Fitting a helical minibinder to a bacterial DUF488 protein

A protein surface rich in charged side chains poses an awkward chemical problem. Lysine, arginine and glutamate are comfortable in water, and a binder has to offer them something worth leaving it for. This site, on a bacterial DUF488 domain-containing protein, mixed such charges with a few hydrophobic side chains across helices, strands and loops.

The target sequence: MLREAGLSETVKKGIPREHCIYVARKRGNDEIAPSDDLYRDFDERKKRLESEYGKGSDEAHNRAFLECDYERRFRENILKDPEAMKKLESISARSGTREIYLVCYEGRSKACHRRILLRMAEELFAAEIVIEGIEPKAKRTGTME

The starting design, an 84-residue minibinder: NVLQYAYEEIMLFETEDQARDFIENAGYDWNQFEQFLAQQGGEGLFEEDEEESEEERRRRIRRFNMIAFEFFQRQYLEEQRRNQ

Folding the sequences together gives this model.
């Protein structure tokens, strides 16, 4: 099973380190972490939105994620990079015999690339996945329903 | 041991935002953490200095992370005591 967790969740639940794949930048899995350009664009947009929605707020974070077109850009970066594709395939295959958690800092209320990775693992490599956090869509943020 | 993980340097916080996510997503108060950080003499540990060596940068980040993990550990143990 391929799952997700925030870092503090792994600590509080006692999820073993050997079951975790740390997908934040500079943690040994940069092939499947956000690129510097995508991270910078997201961060700049988020910081601007924080003046309206509050520093560290879910709203500023999730709006910035959508406004920088994060899901499309991140998917494209993974698909065009053979090393990223090879790593995601390997993680997907290993998840068939054990529980594996994709881990980053964000909690369940903040959009995170780890959920994009989970969807891609399911779509491309038939991994059995569990998503527990938010997956923002333009339709959900651009309309009131 | 759940707290043994917190002493390892696997996912260091290099930015204020990363530490905030770690603390707030656990349900703990960032303002209380900032007060704790000040009490530990850690004010300004997020401020990069272009004159610092890489070794100095690593020590600054490590010091900040130790303070954040200590705060988290204290909050976690208190929470467990309240919840039995």
């Amino acid at each position: 099973m391929l799952r997700e967790a925030g870092l503090s969740e792994t600590v509080k639940k006692g999820i073993p380190r050997e079951h975790c794949i740390y997908v934040a930048r500079k943690r040994g899995n940069d092939e499947i972490a956000p690129s510097d350009d995508l991270y910078r664009d997201f961060d700049e947009r988020k910081k601007r939105l924080e003046s309206e929605y509050g520093k560290g707020s879910d709203e500023a974070h999730n709006r910035a994620f959508l406004e920088c077109d994060y899901e499309r850009r991140f998917r494209e970066n993974i698909l065009k990079d053979p090393e990223a594709m090879k790593k995601l395939e390997s993680i997907s295959a290993r998840s068939g015999t054990r529980e594996i958690y994709l881990v980053c800092y964000e909690g369940r209320s903040k959009a995170c690339h780890r959920r994009i990775l989970l969807r891609m693992a399911e779509e491309l490599f038939a991994a059995e996945i569990v998503i527990e956090g938010i997956e923002p869509k333009a339709k959900r943020t651009g309309t009131m329903e | 041991n759940v707290l043994q993980y917190a002493y390892e340097e696997i996912m260091l916080f290099e930015t204020e935002d990363q530490a905030r996510d770690f603390i707030e997503n656990a349900g703990y108060d960032w303002n209380q953490f900032e007060q704790f950080l000040a009490q530990q003499g850690g004010e300004g540990l997020f401020e990069e200095d272009e004159e610092e060596s890489e070794e100095e940068r690593r020590r600054r980040i490590r010091r900040f992370n130790m303070i954040a993990f200590e705060f988290f550990q204290r909050q976690y143990l208190e929470e467990q005591r309240r919840n039995q």

All structures and binding outcomes here were predicted by computation, and none was measured. At each step a script made one swap in the best design so far, called the parent.

The first step was D17N, in the binder's second helix. Asp17 formed a salt bridge with the target's Lys46 but sat near its acidic Asp43 and Glu50. Computationally, the variant bound comparably to the parent, which was kept. Asn17 hydrogen-bonded to the target's Glu50, and removing the charge probably gave up about as much attraction as repulsion.

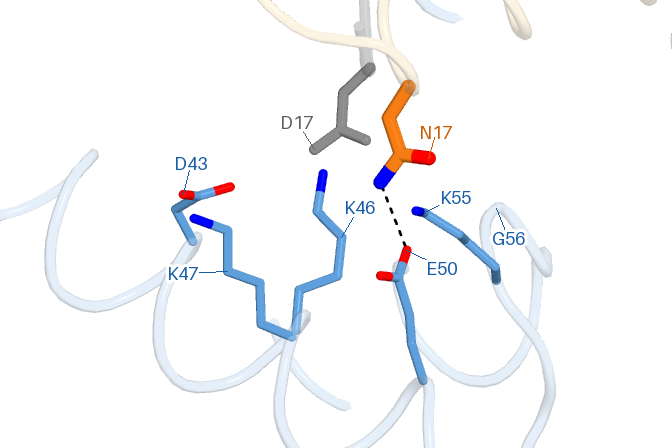
D17N, with the old side chain in gray, the new one in orange, and target residues including Asp43, Lys46 and Glu50 in blue. Throughout, dashed lines are the polar contacts of just the one model drawn; only those that persist from model to model count as bonds in the text.

Y28E replaced a loop tyrosine that only grazed the target's Lys12. Relative to the parent, it greatly weakened the predicted association. Glu28 found no lasting partner, and the binder's Met11 lost its contacts with the target's Leu7, Tyr22 and Arg27. Such distant losses suggested that the ring helped support the binder's shape or seating.

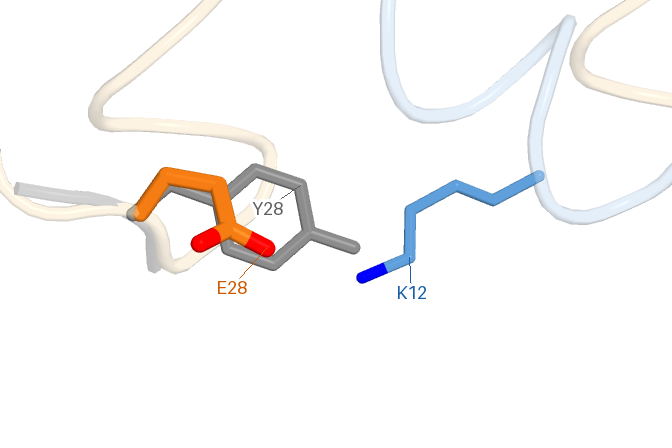
Y28E beside the target's Lys12.

Next came I10L, in the first helix, where Ile10 rested against the target's Arg17 and Tyr22. The variant's modelled grip was no tighter or looser than before. Leu10 made no persistent contact, and the binder's Phe13 left the target's Leu7. Those contacts were apparently dispensable in this parent.

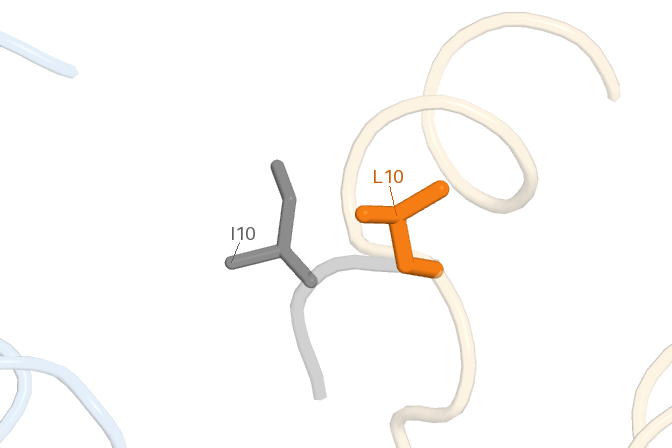
I10L, with the old binder laid onto the new pose and no target residue near enough to draw.

M11W changed the neighboring methionine, which touched the target's Leu7, Tyr22, Arg27, Cys104 and Tyr105. The tryptophan form was predicted to perform on a par with the parent. Trp11 made only a backbone hydrogen bond to the target's Arg27, so the methionine's broad packing may have been worth less than it appeared.

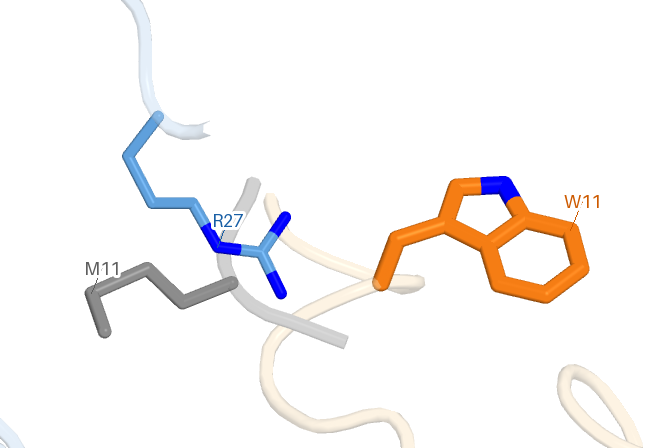
M11W near the target's Arg27, with the old binder laid onto the new pose.

A26E altered a second-helix alanine that shared a backbone hydrogen bond with the target's Lys12. Carrying it, the binder was predicted to bind far worse than the parent. No reliable arrangement of the complex emerged, leaving no new contacts to read. Plausibly, the helix approached too closely here to accommodate a long, charged side chain.

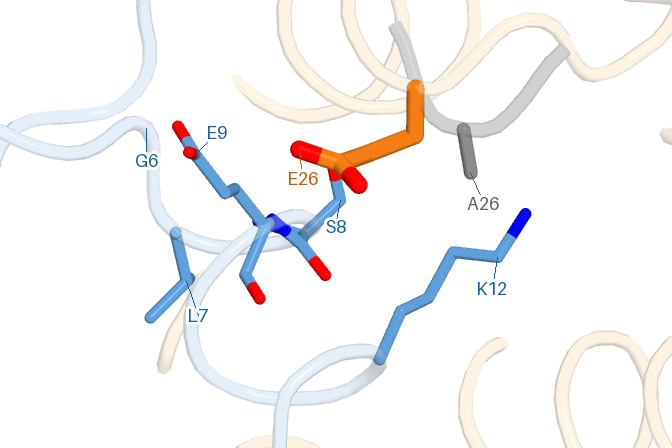
A26E laid onto the earlier design's pose, near the target's Ser8, Glu9 and Lys12.

E79S changed a fourth-helix glutamate that formed a salt bridge with the target's Lys12. Computationally, this variant bound much less favorably than the parent. Ser79 held on to nothing, and the binder's Val2, Glu8 and Met11 also lost contacts. The charge pair probably helped position the whole binder, a job for which serine was too short and lacked the charge.

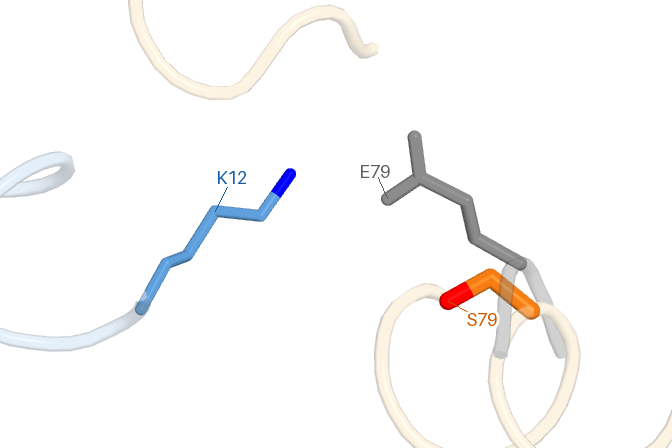
E79S and the target's Lys12.

L12W went into the first helix, where Leu12 made backbone hydrogen bonds with the target's Arg27 and Tyr105. The swap did not alter the predicted association. Trp12 kept the Tyr105 bond and leaned on the target's Leu7 and Tyr22, which the binder's Met11 vacated. The binder's Glu9 also replaced its Glu8 as partner to the target's Arg17. These looked like even trades.

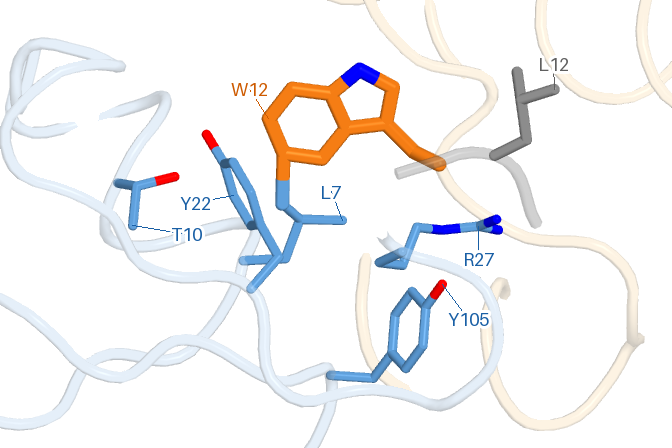
L12W among the target's Leu7, Tyr22, Arg27 and Tyr105.

E14D shortened a loop glutamate that paired with the target's Lys26 and Arg27. The computed grip stayed about the same. Asp14 retained only the salt bridge to Arg27, suggesting that a negative charge near this basic loop sufficed without the extra reach.

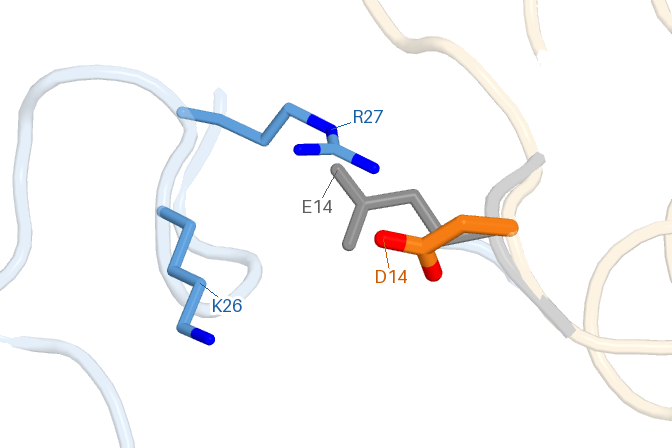
E14D with the target's Lys26 and Arg27.

N25D changed a second-helix asparagine that hydrogen-bonded to the backbone of the target's Tyr105 and lay against its Gly107. The aspartate form performed better than the parent in the prediction, and became the new parent. Asp25 stayed against Gly107 but hydrogen-bonded to the target's Ser8, while the binder's Asp21 settled against the target's Lys110. A carboxylate is a strong hydrogen-bond acceptor, which may have suited the serine.

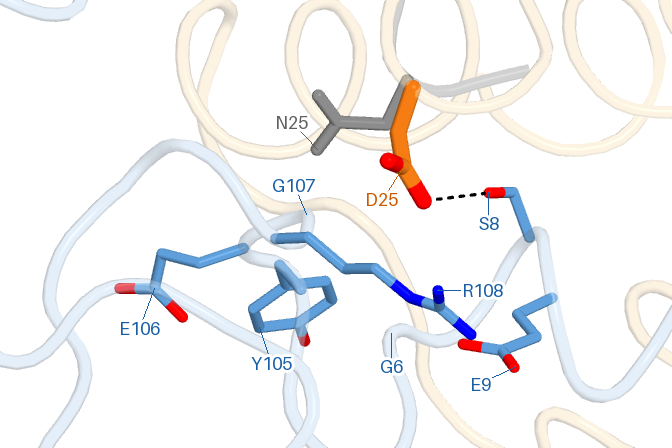
N25D near the target's Ser8, Tyr105 and Gly107.

I10L then returned, now alongside Asp25, with Ile10 still touching the target's Arg17 and Tyr22. Carrying it, the binder was predicted to bind worse than its parent. Leu10 again had no stable partner. The binder's Tyr5 left the target's Leu7, although its Phe22 and Ala26 gained backbone hydrogen bonds with the target's Ser8. The contacts did not clearly explain why this swap's effect depended on the parent.

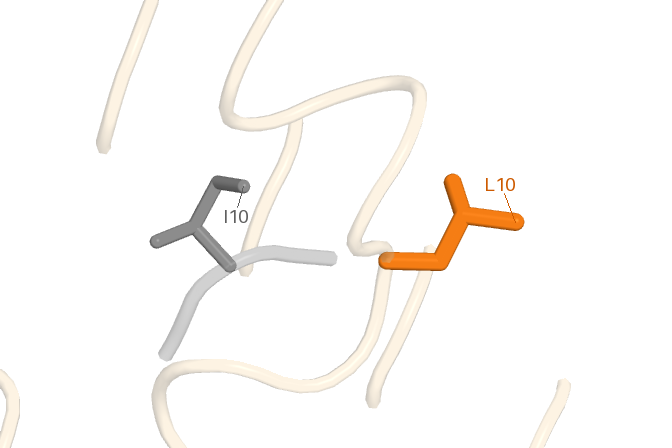
I10L in the Asp25 design, with the old binder laid onto the new pose and no target residue within drawing distance.

F72R replaced a fourth-helix phenylalanine that lay across the target's Ser8, Val11 and Lys12. Computationally, the variant bound far less favorably than the parent. Arg72 hydrogen-bonded to Ser8 and still touched Val11, but the binder's Tyr5 lost the target's Leu7, and its Asp21 lost the target's Tyr105. New hydrogen bonds apparently could not substitute for the aromatic ring.

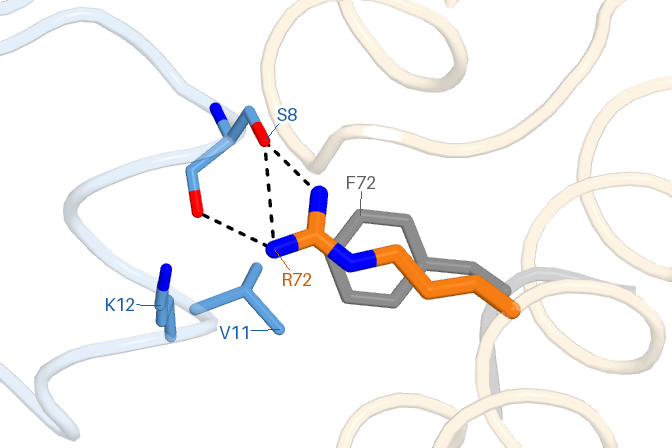
F72R with the target's Ser8, Val11 and Lys12.

F72M put a flexible hydrophobic side chain in place of the same ring on Ser8, Val11 and Lys12. It sharply weakened the modelled association. Met72 did not stay in touch with the target, and the binder's Val2 and Ile10 lost contacts too. Hydrophobicity alone seemed insufficient here.

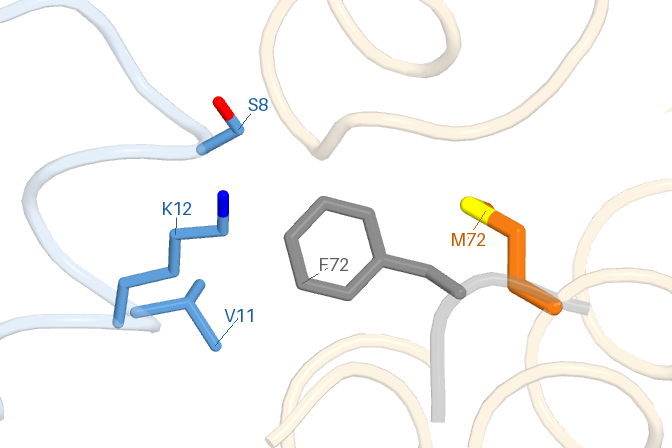
F72M with the target's Ser8, Val11 and Lys12.

F72Y added a hydroxyl to that ring, again facing the target's Ser8, Val11 and Lys12. The predicted grip was tighter than before, and this design, carrying Asp25 and Tyr72, became the parent. Tyr72 itself only brushed Val11 and Lys12. The binder's Tyr5, however, moved from the target's Leu7 to its Thr10 and Gly14, and hydrogen-bonded to the backbone of its Ile15, while the binder's Val2 and Ile10 lost contacts. Taken together, the swaps at 72 suggested that a rigid aromatic ring helped set how the first helix lay.

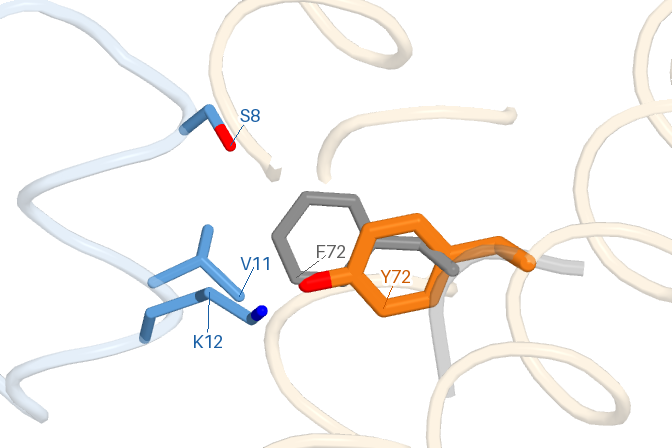
F72Y with the target's Ser8, Val11 and Lys12.

D21N neutralized a second-helix aspartate that touched the target's Tyr105, paired with its Lys110 and sat close to its acidic Glu106. The variant's computed performance matched the parent's. Asn21 kept the Tyr105 contact, and the binder's Phe13 regained the target's Leu7. As at position 17, lost attraction and relieved repulsion may have cancelled.

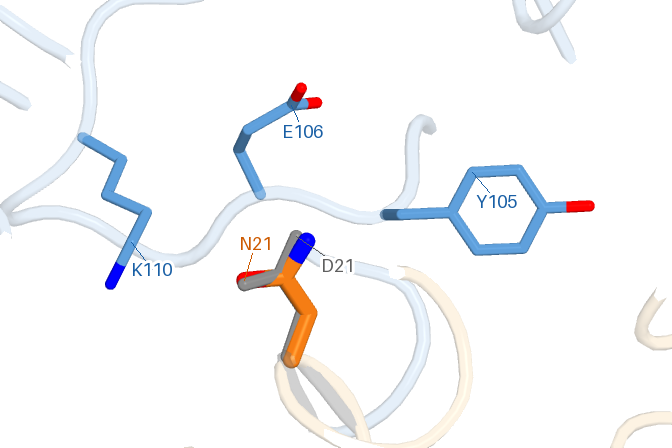
D21N near the target's Tyr105, Glu106 and Lys110.

Y5R replaced the first-helix tyrosine that spanned the target's Thr10, Val11, Gly14 and Arg17 and bonded to its Ile15 backbone. Carrying it, the binder was expected to bind like the parent. Arg5 kept the Val11 and Arg17 contacts and the backbone bond, which perhaps made up for placing a positive charge beside Arg17.

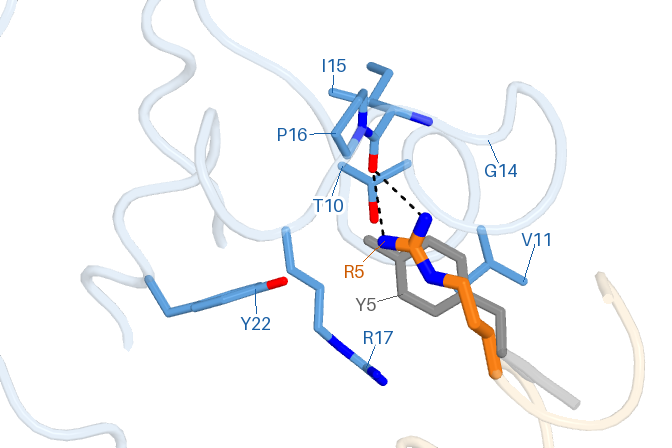
Y5R near the target's Val11, Ile15 and Arg17.

R20Q changed a second-helix arginine that rested on the target's Gly56. Computationally, it bound comparably to the parent. Gln20 hydrogen-bonded to the backbone of the target's Lys55, apparently exchanging one modest contact for another.

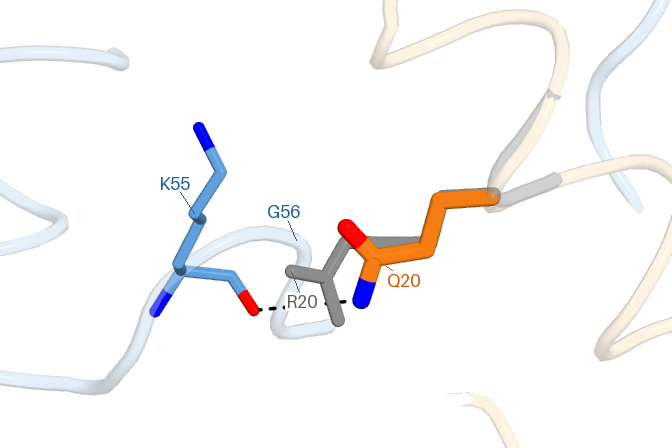
R20Q with the target's Lys55 and Gly56.

F13Y added a hydroxyl to a loop phenylalanine lying against the target's Tyr105. Relative to the parent, it greatly weakened the predicted association. Tyr13 touched both Tyr105 and the target's Leu7, but the binder's Asp25 left the target's Ser8 for the Gly107 backbone, and its Tyr5 left the target's Gly14. The hydroxyl may have been poorly accommodated among hydrophobic neighbors, though the contacts did not account for so large a drop.

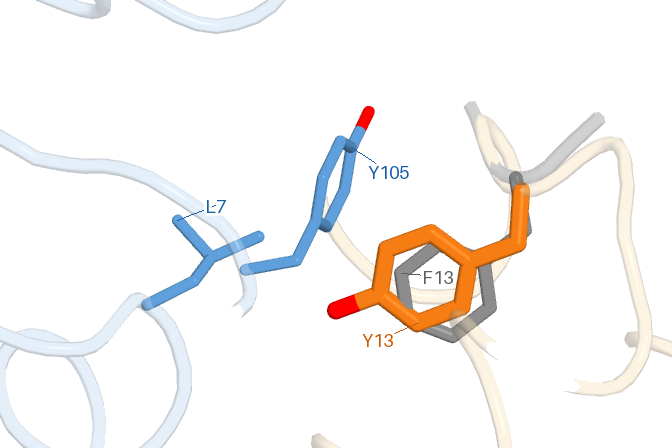
F13Y with the target's Leu7 and Tyr105.

D21H revisited the aspartate beside the target's Tyr105, Glu106 and Lys110. The modelled grip was neither tighter nor looser. His21 lay against all of them without a salt bridge, and the binder's Asp25 again moved from the target's Ser8 to its Gly107 backbone. Like asparagine, histidine suggested that position 21 did not need a negative charge.

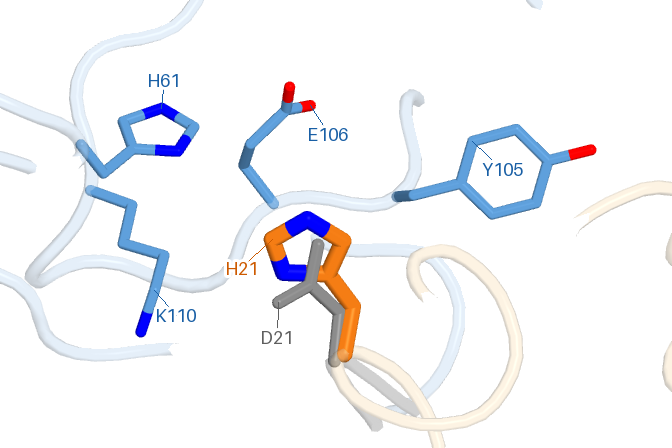
D21H near the target's Tyr105, Glu106 and Lys110.

R20H returned to the arginine on the target's Gly56. This form was predicted to perform on a par with the parent. His20 kept the same contact, so this position seemed to accept various polar side chains.

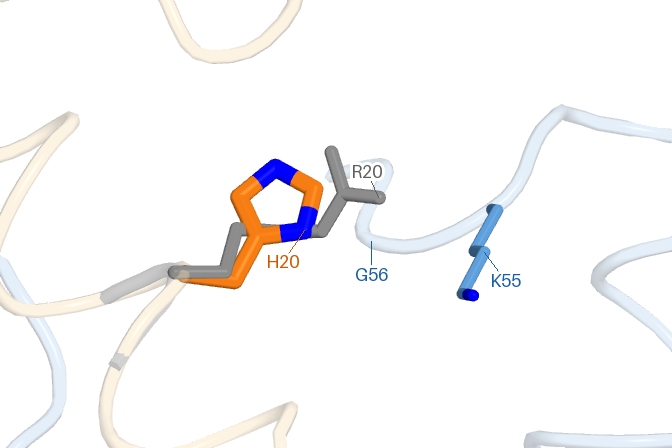
R20H with the target's Lys55 and Gly56.

The best design overall carried only N25D and F72Y. It was predicted to bind far better than the starting design, with a confidently modelled interface.

Its sequence: NVLQYAYEEIMLFETEDQARDFIEDAGYDWNQFEQFLAQQGGEGLFEEDEEESEEERRRRIRRFNMIAFEFYQRQYLEEQRRNQ

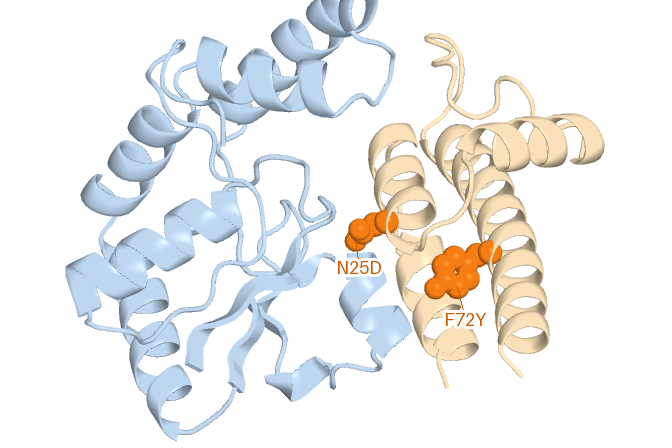
The final complex, with the target in pale blue, the binder in pale orange and the side chains that differ from the start as orange spheres.

The predictions favored a binder built around the target helix running from Leu7 to Lys12. On the binder, that meant an aromatic ring at 72, preferably tyrosine, aspartate at 25 by the target's Ser8, and a small alanine at 26. Glutamate at 79 and tyrosine at 28 both met the target's Lys12 in the final model and appeared worth keeping. The binder's Phe22 also covered this helix, though it was never varied. Against the target's Tyr105, the predictions favored a plain phenylalanine at 13.

There was more freedom at binder positions 17, 20 and 21, where other polar residues served equally well, and 5, 11, 12 and 14 each tolerated the swap tried. The predictions argued most strongly against glutamate at 26 or 28, serine at 79, arginine or methionine at 72, and tyrosine at 13. Once Asp25 was in place, they also favored isoleucine over leucine at 10.